# Reading a minibinder's interface with a winged helix-turn-helix protein

The starting design is a 79-residue minibinder set against a winged helix-turn-helix domain-containing protein from Sunxiuqinia dokdonensis. Every structure and every change in binding described here comes from computation, and none has been measured.

Target sequence: MIKADIGNTAGRIWQYLDKNGESTLADIKRDLMLRGSAVRMALGWLARENKIFFYGDEDNLSIILLY

Starting design: SFPKKLKKMVKIIKDLMKKHGVSEKQVPVEVDPNESEAIVLLPLALIIEAAAEASGGKISKKEAKETLEKVMAVFDAND

Here is the predicted structure of the unmutated complex.
């Protein structure tokens, strides 16, 4: 239930990054209308799958897909 | 701040487990001290779900989600 919701959000973020390229946490929050906490849980999911690299300011991370 | 937020988030989870008789031996409430603040919420969310599973239905899906919402609210709060 919780895992499924995080996984679904991770998929949405993956598709967003694939379409838009390198993006910030703020871009993702704004465009997908997600809470920062929801984005961060899903980024954790993608990071555990080795699908993203993130860096920068803790308050506004930069995120790149790893293909 | 973040150390205070982490303490609060962990306490929320531990209080849920105590309320329903789920021991920390069954479901350890531990966060890797090297885990980035940026992604710390994922392990906390997974601990809540594991606790609900270990409870044998005593922690409902609704209560597990409500607890996650409390944890998220602490994380999102302005310092």
């Amino acid at each position: 239930m919780i895992k499924a919701d995080i996984g679904n959000t991770a998929g949405r973020i993956w598709q967003y990054l694939d379409k838009n390229g390198e993006s910030t946490l703020a871009d993702i929050k704004r465009d997908l209308m997600l809470r920062g906490s929801a984005v961060r849980m899903a980024l954790g999911w993608l990071a555990r799958e080795n699908k993203i690299f993130f860096y920068g300011d803790e308050d506004n991370l930069s995120i790149i897909l790893l293909y | 701040s973040f150390p205070k937020k982490l303490k609060k988030m962990v306490k929320i989870i531990k209080d849920l487990m105590k309320k329903h008789g789920v021991s920390e031996k069954q479901v350890p409430v531990e966060v890797d001290p090297n885990e980035s603040e940026a992604i710390v919420l994922l392990p906390l969310a997974l601990i809540i779900e594991a606790a609900a599973e270990a409870s044998g239905g005593k922690i409902s899906k609704k209560e597990a989600k409500e607890t996650l919402e409390k944890v998220m609210a602490v994380f999102d709060a302005n310092d």

The binder meets the target with a loop and two helices. In the loop, the backbone of A38 hydrogen-bonds to the target's R40, and I39 lies against the target's G44 and F54. Helix 2 rests L41 on the target's S37 and M41, sets L42 among its I6, G44, W45 and R48, and uses E49 to hydrogen-bond to the backbone of its I2 and K3. Helix 3 adds salt bridges, from K65 to the target's D5 and from E69 and D76 to its R35.

Each mutant is built on the best design so far, called the template, and compared with it. Substitutions always refer to the binder.

## Helices 2 and 3 along the target's R35 to R48

In this model, L41I appears to leave the binder far better at binding the target. The leucine in helix 2 touches the target's S37 and M41, whereas the isoleucine touches R40 and M41. Elsewhere, the binder's E35 gains a salt bridge to the target's R48, S36 meets its F54 and L46 meets its W45, while E37 leaves the like-charged E58. Isoleucine is just as hydrophobic but branches nearer the backbone, a shape that may seat the helix and neighbouring loop better. This mutant becomes the template.

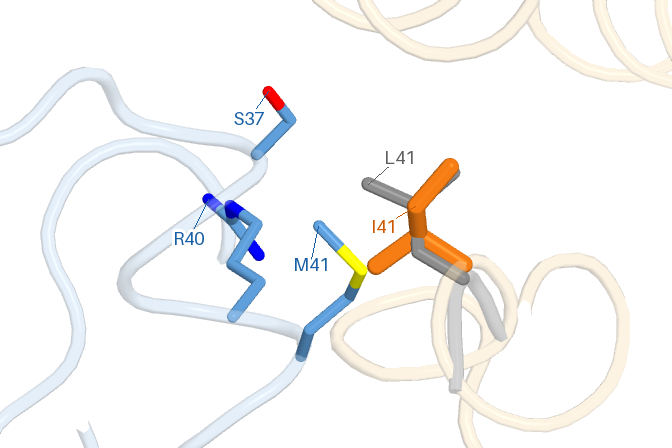
L41I beside the target's S37, R40 and M41, with the old side chain gray, the new one orange and target residues blue. Each close-up shows one of several predicted models, with close polar atoms joined by dashes; the description keeps to bonds found in a majority of the models.

A73E is predicted to be binding-neutral. This helix 3 position only grazes the target's R35, as alanine or as glutamate. Opposite charges could pair, but no salt bridge forms, which may explain the lack of effect. The template keeps A73.

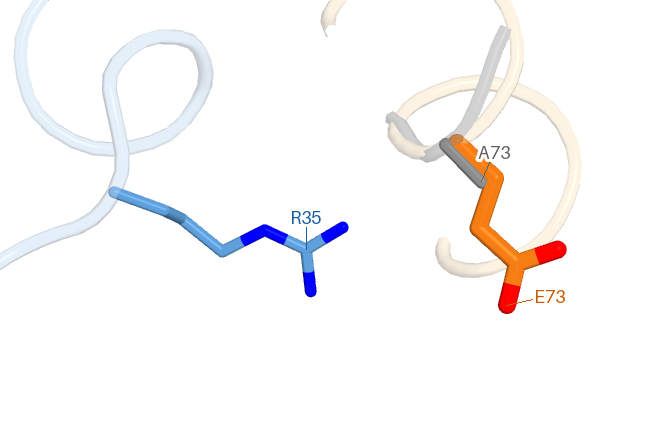
A73E near the target's R35.

The predicted outcome for F75Q, relative to the template, is a gain in binding. Both side chains lie against the target's S37 and R40 from helix 3, and a flexible glutamine may suit these polar neighbours better than a rigid ring. The contacts alone do not explain the gain, since the mutant loses the salt bridges to the target's R48 and D5 and the contact with its W45 from L46. F75Q is carried forward.

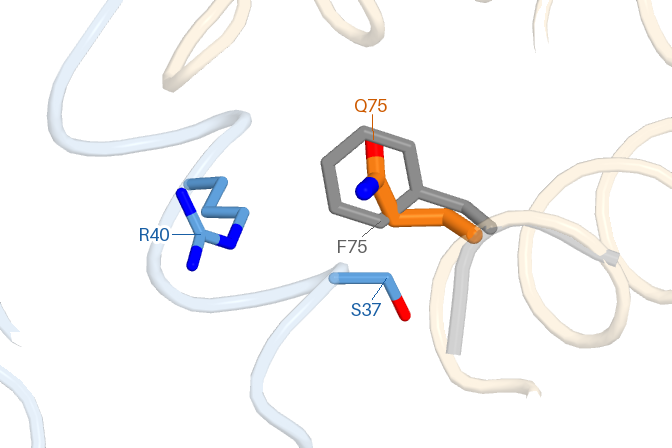
F75Q against the target's S37 and R40.

Modelled binding under L42S is severely impaired. The leucine in helix 2 sits among the target's I6, G44, W45 and R48, and with serine the complex has no reliable predicted arrangement. Glycine's lack of a side chain leaves room beside the tryptophan, and a small, polar serine probably cannot fill it. L42 stays.

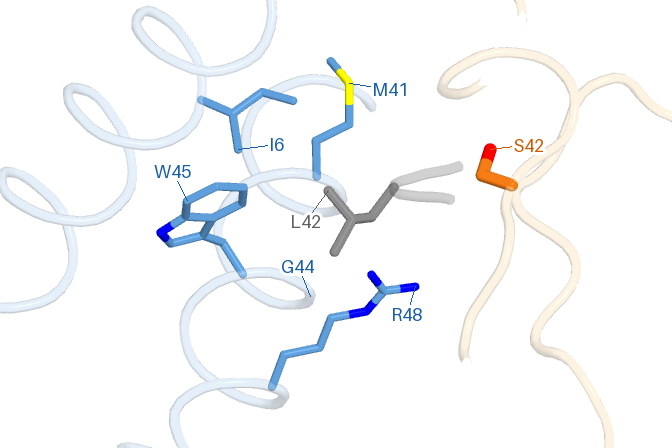
L42S, laid onto the earlier design's pose, with the target's I6, M41, G44, W45 and R48.

The E37N/I41F/A45I mutant is expected to bind far more weakly than the template. In the template, loop residue E37 is at the margin of the target's E58, I41 rests on its R40 and M41, and A45 lightly touches its I2, I6 and M41. The mutant cannot be placed on the target with confidence. Two larger side chains on one face of helix 2 could crowd the interface, though no single substitution can be blamed. None is kept.

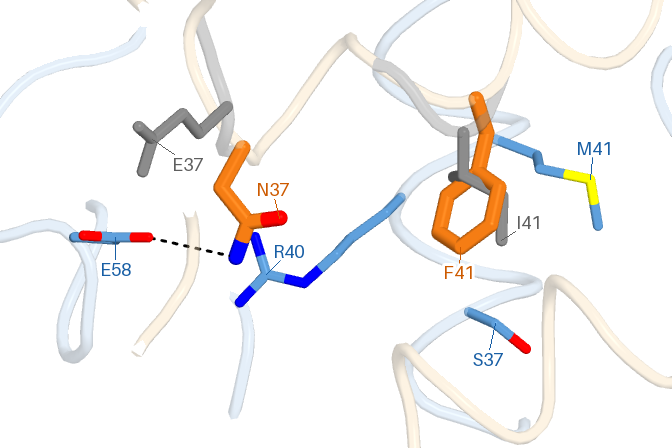
I41F and E37N with the target's S37, R40, M41 and E58.

## The target's N-terminus, its W45 and the binder's loop

The L46K/E49Q/Q75L mutant probably binds much less strongly, according to the prediction. Beforehand, L46 lies against the target's K3, E49 hydrogen-bonds to the backbone of its I2 and K3, and Q75 meets its S37 and R40. Afterwards, no dependable binding geometry emerges. A carboxylate suits the exposed backbone NH groups at the start of a helix, so neutralizing it while placing a lysine beside the target's K3 may be costly. The three effects cannot be separated, and the template stands.

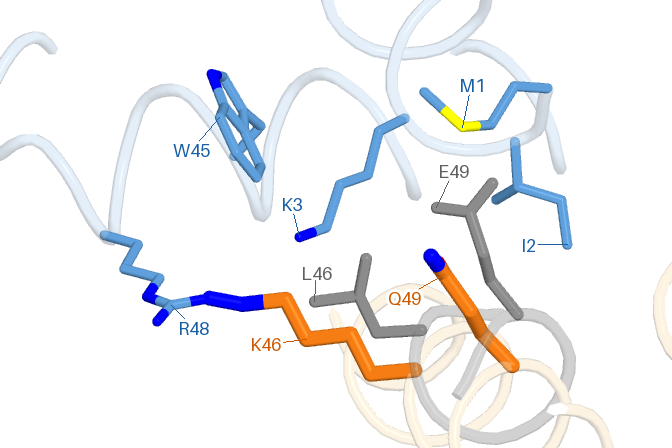
E49Q and L46K near the target's M1, I2, K3, W45 and R48.

E37Q/L42F/Q75M appears, in this model, to make the binder better at binding the target. F42 retains the leucine's contacts with the target's I6, G44, W45 and R48 and also reaches M41. Q37 remains at the fringe of the target's E58, now without a like charge, and M75 keeps to its S37 and R40. The binder's E35 regains its salt bridge to the target's R48. Fuller packing by the ring is a plausible reason, but the gain belongs to the set, and all three substitutions enter the template.

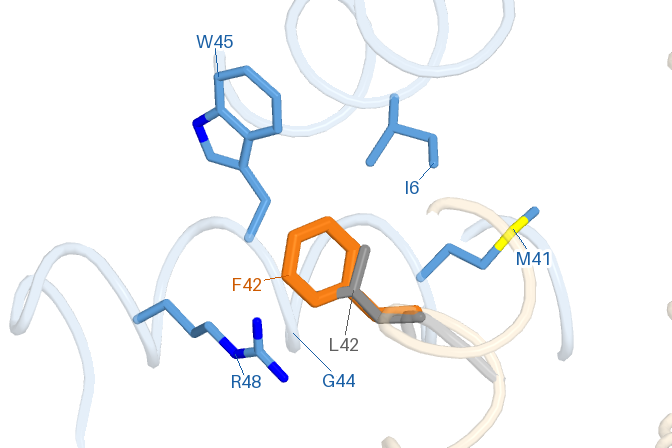
L42F among the target's I6, M41, G44, W45 and R48.

E35L/Q37P/I41L is a large predicted loss for binding. Leucine at loop position 35 gives up the salt bridge to the target's R48 and finds no stable partner. P37 grazes the target's R40 instead of E58, and L41 shifts from its R40 to S37. The binder's A38 meets the target's F54 but loses its backbone hydrogen bond to R40, and M75 leaves S37. Proline may distort the loop, although undoing the earlier L41I could also account for the loss. The mutant is set aside.

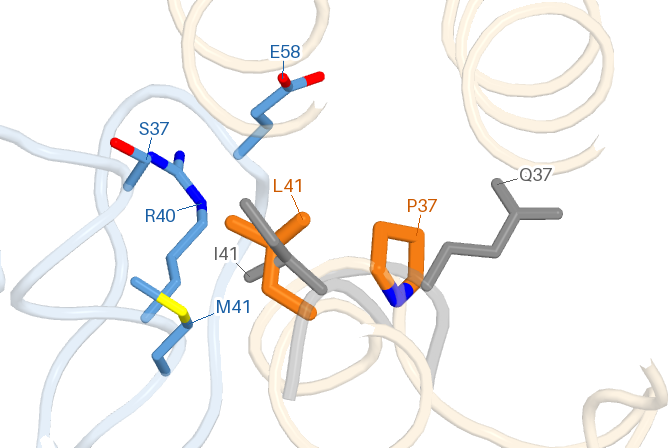
I41L and Q37P with the target's S37, R40, M41 and E58.

Compared with the template, the computed binding outcome for A45L is a large loss. Alanine only brushes the target's I2, I6 and M41, while leucine presses on them. New contacts appear, including a salt bridge from E49 to the target's K3. However, F42 loses the target's I6, L46 loses its K3, and E49 loses the hydrogen bond to its I2 backbone. The extra bulk seems to wedge helix 2 out of place, so A45 is retained.

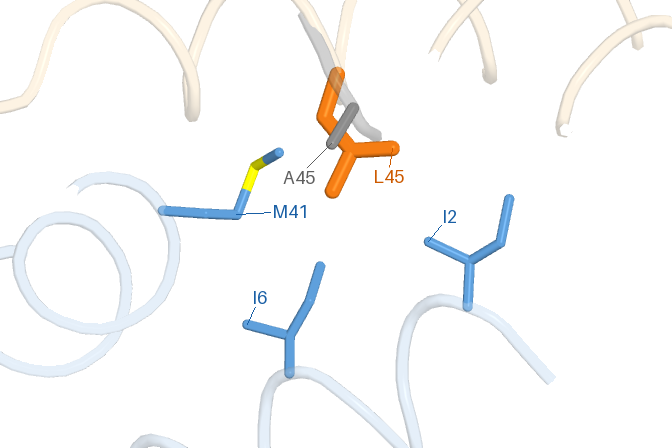
A45L facing the target's I2, I6 and M41.

Under E35K/A38T/D76L, predicted binding is badly impaired. In the template, E35 pairs with the target's R48, and A38 bonds to its R40 and touches its L61. D76, in helix 3, pairs with the target's R35 and hydrogen-bonds to both the side chain and backbone of its S37. The mutant yields no trustworthy pose. Removing two acidic partners of arginines, and turning one positive, is a likely cause, though threonine may also disturb the loop. The template is unchanged.

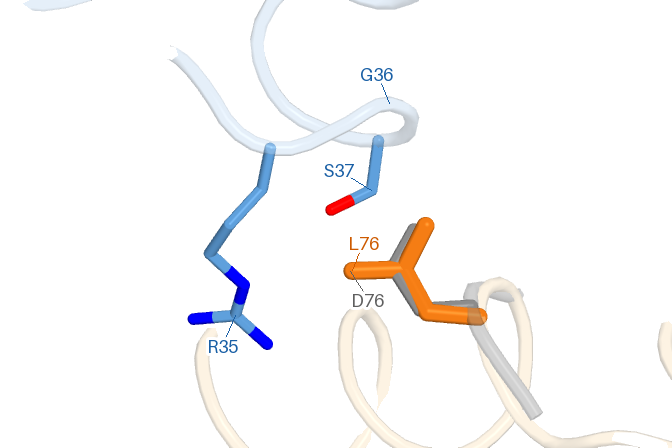
D76L, laid onto the earlier design's pose, near the target's R35, G36 and S37.

## Around the target's I2 and M41

The A64F mutant is expected to show much weaker binding than the template. Alanine in helix 3 hardly reaches the target's I2, and phenylalanine makes full contact with it. Meanwhile, the binder's E49 loses its hydrogen bond to the target's K3 backbone, and L68 comes away from the target's M41. As with A45L, an added hydrophobic contact seems to displace more useful ones. A64 stays.

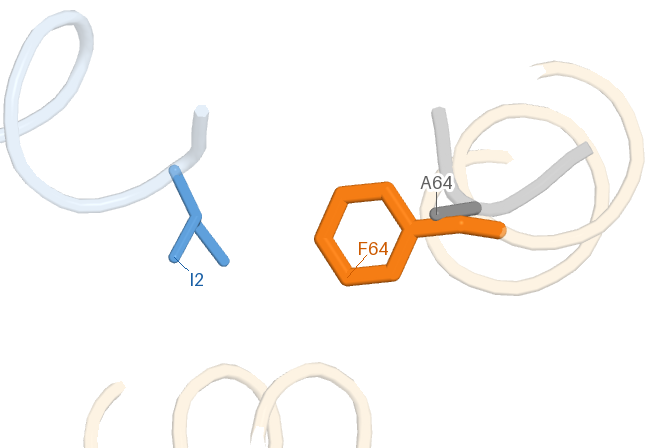
A64F beside the target's I2.

The I41N mutant is predicted to bind far less strongly. Asparagine still touches the target's M41 but no longer its R40, while the binder's Q37 moves against the target's E58. A polar amide is probably a poor replacement for isoleucine against a methionine and the hydrocarbon stem of an arginine. The template keeps I41.

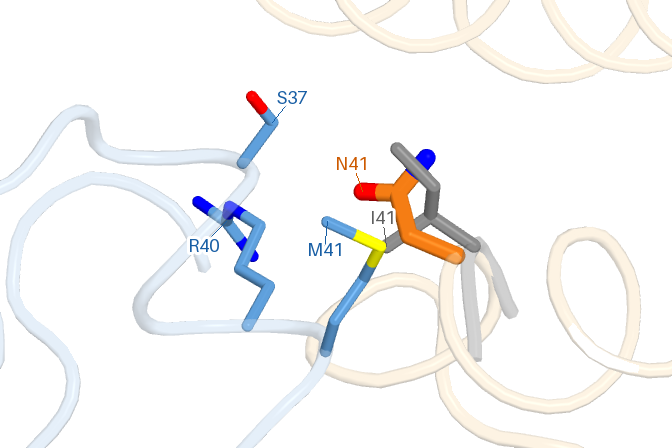
I41N with the target's S37, R40 and M41.

In this model, I41L/M72K/A73K seems to leave the binder much worse at binding. L41 again trades the target's R40 for S37. In helix 3, M72 spans the target's R35, S37, A38 and M41, whereas K72 loses A38 and brings a positive charge close to R35. K73 only skims that arginine. Repulsion is a reasonable suspect, but it cannot be disentangled from the return to leucine. None of these is adopted.

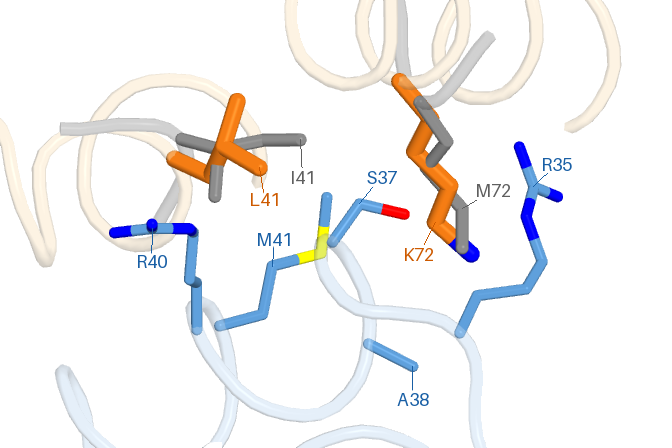
M72K and I41L among the target's R35, S37, A38, R40 and M41.

F42Y is computed to be neutral for binding. Tyrosine contacts the target's I6, M41, G44, W45 and R48 just as phenylalanine does. The site apparently accommodates the hydroxyl without gaining a hydrogen bond from it. F42 remains in the template.

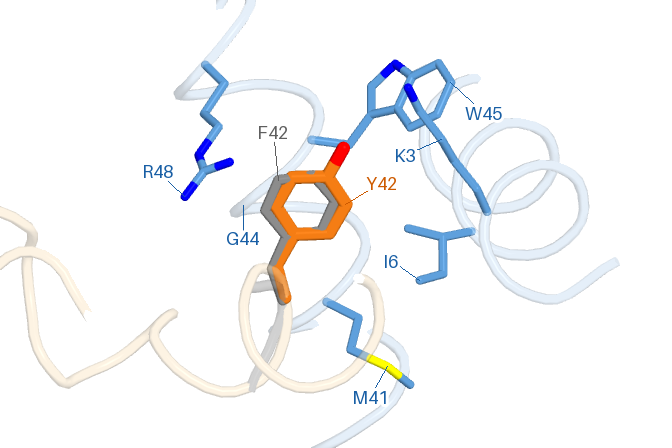
F42Y with the target's K3, I6, M41, G44, W45 and R48.

For A45V, the predicted outcome against the template is a large loss of binding. Valine bears on the target's I2, I6 and M41, which alanine scarcely touches. The binder's loop changes partners: S36 and Q37 hydrogen-bond to the target's E58, while E35 loses its salt bridge to R48 and A38 loses both R40 and L61. Even this modest enlargement seems to shift the binder, and valine is also less favorable in a helix. A45 stays.

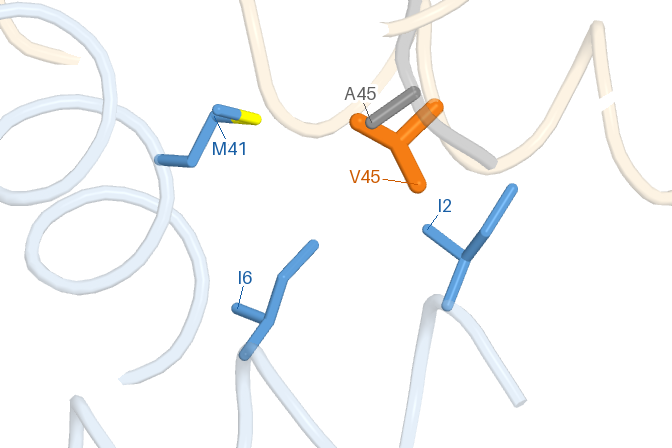
A45V facing the target's I2, I6 and M41.

Binding under I41Y/F42M/M72K is predicted to be strongly impaired. Y41 keeps the target's R40 but loses its M41, M42 preserves the phenylalanine's contacts, and K72 again sits near the positive R35. The binder's A38 loses its hydrogen bond to the target's R40, L68 leaves the target's M41, and M75 moves from R40 to M41. Bulk at position 41 and charge at 72 are both plausible causes, but neither is isolated. The template is retained.

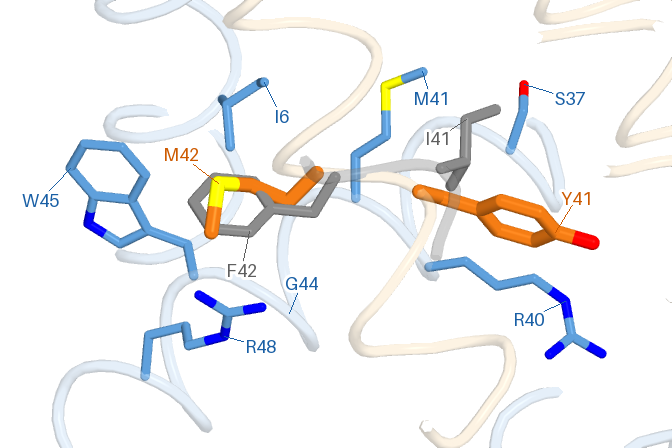
F42M and I41Y with the target's I6, S37, R40, M41, G44, W45 and R48.

## What this target wants from a binder

The best design carries E37Q/L41I/L42F/F75M and is predicted to bind far better than the starting design, with a confidently modelled interface.

Final design: SFPKKLKKMVKIIKDLMKKHGVSEKQVPVEVDPNESQAIVIFPLALIIEAAAEASGGKISKKEAKETLEKVMAVMDAND

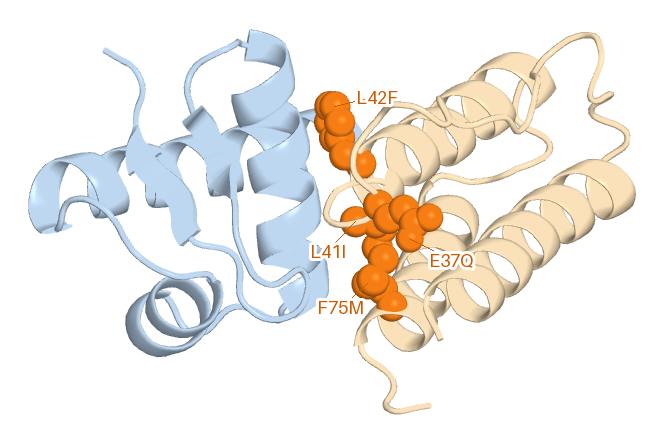
The final complex, with the target pale blue, the binder pale orange and side chains that differ from the start as orange spheres.

The predictions favor a closely fitted hydrophobic center on helix 2. Binder position 41 does best with isoleucine against the target's R40 and M41, ahead of leucine or asparagine. Position 42 needs a sizeable side chain beside the target's G44 and W45, with phenylalanine and tyrosine about equal and serine strongly disfavored. Positions 45 and 64 do best as alanine, since the larger residues tried alone add contact locally while disrupting it elsewhere.

Around that center, the favored design places acidic residues on the target's arginines, E35 on R48 and E69 and D76 on R35. E49 holds the target's N-terminal backbone, A38 bonds to its R40, and M72 covers its S37, A38 and M41. Support for keeping these comes from modelled contacts and combined substitutions, so it is less direct. At position 75, glutamine is favored over phenylalanine, and methionine works as part of a combination.

The predictions argue against added bulk facing the target's I2, against small polar residues at binder positions 41 and 42, and, more tentatively, against lysines next to the target's K3, R35 or R48.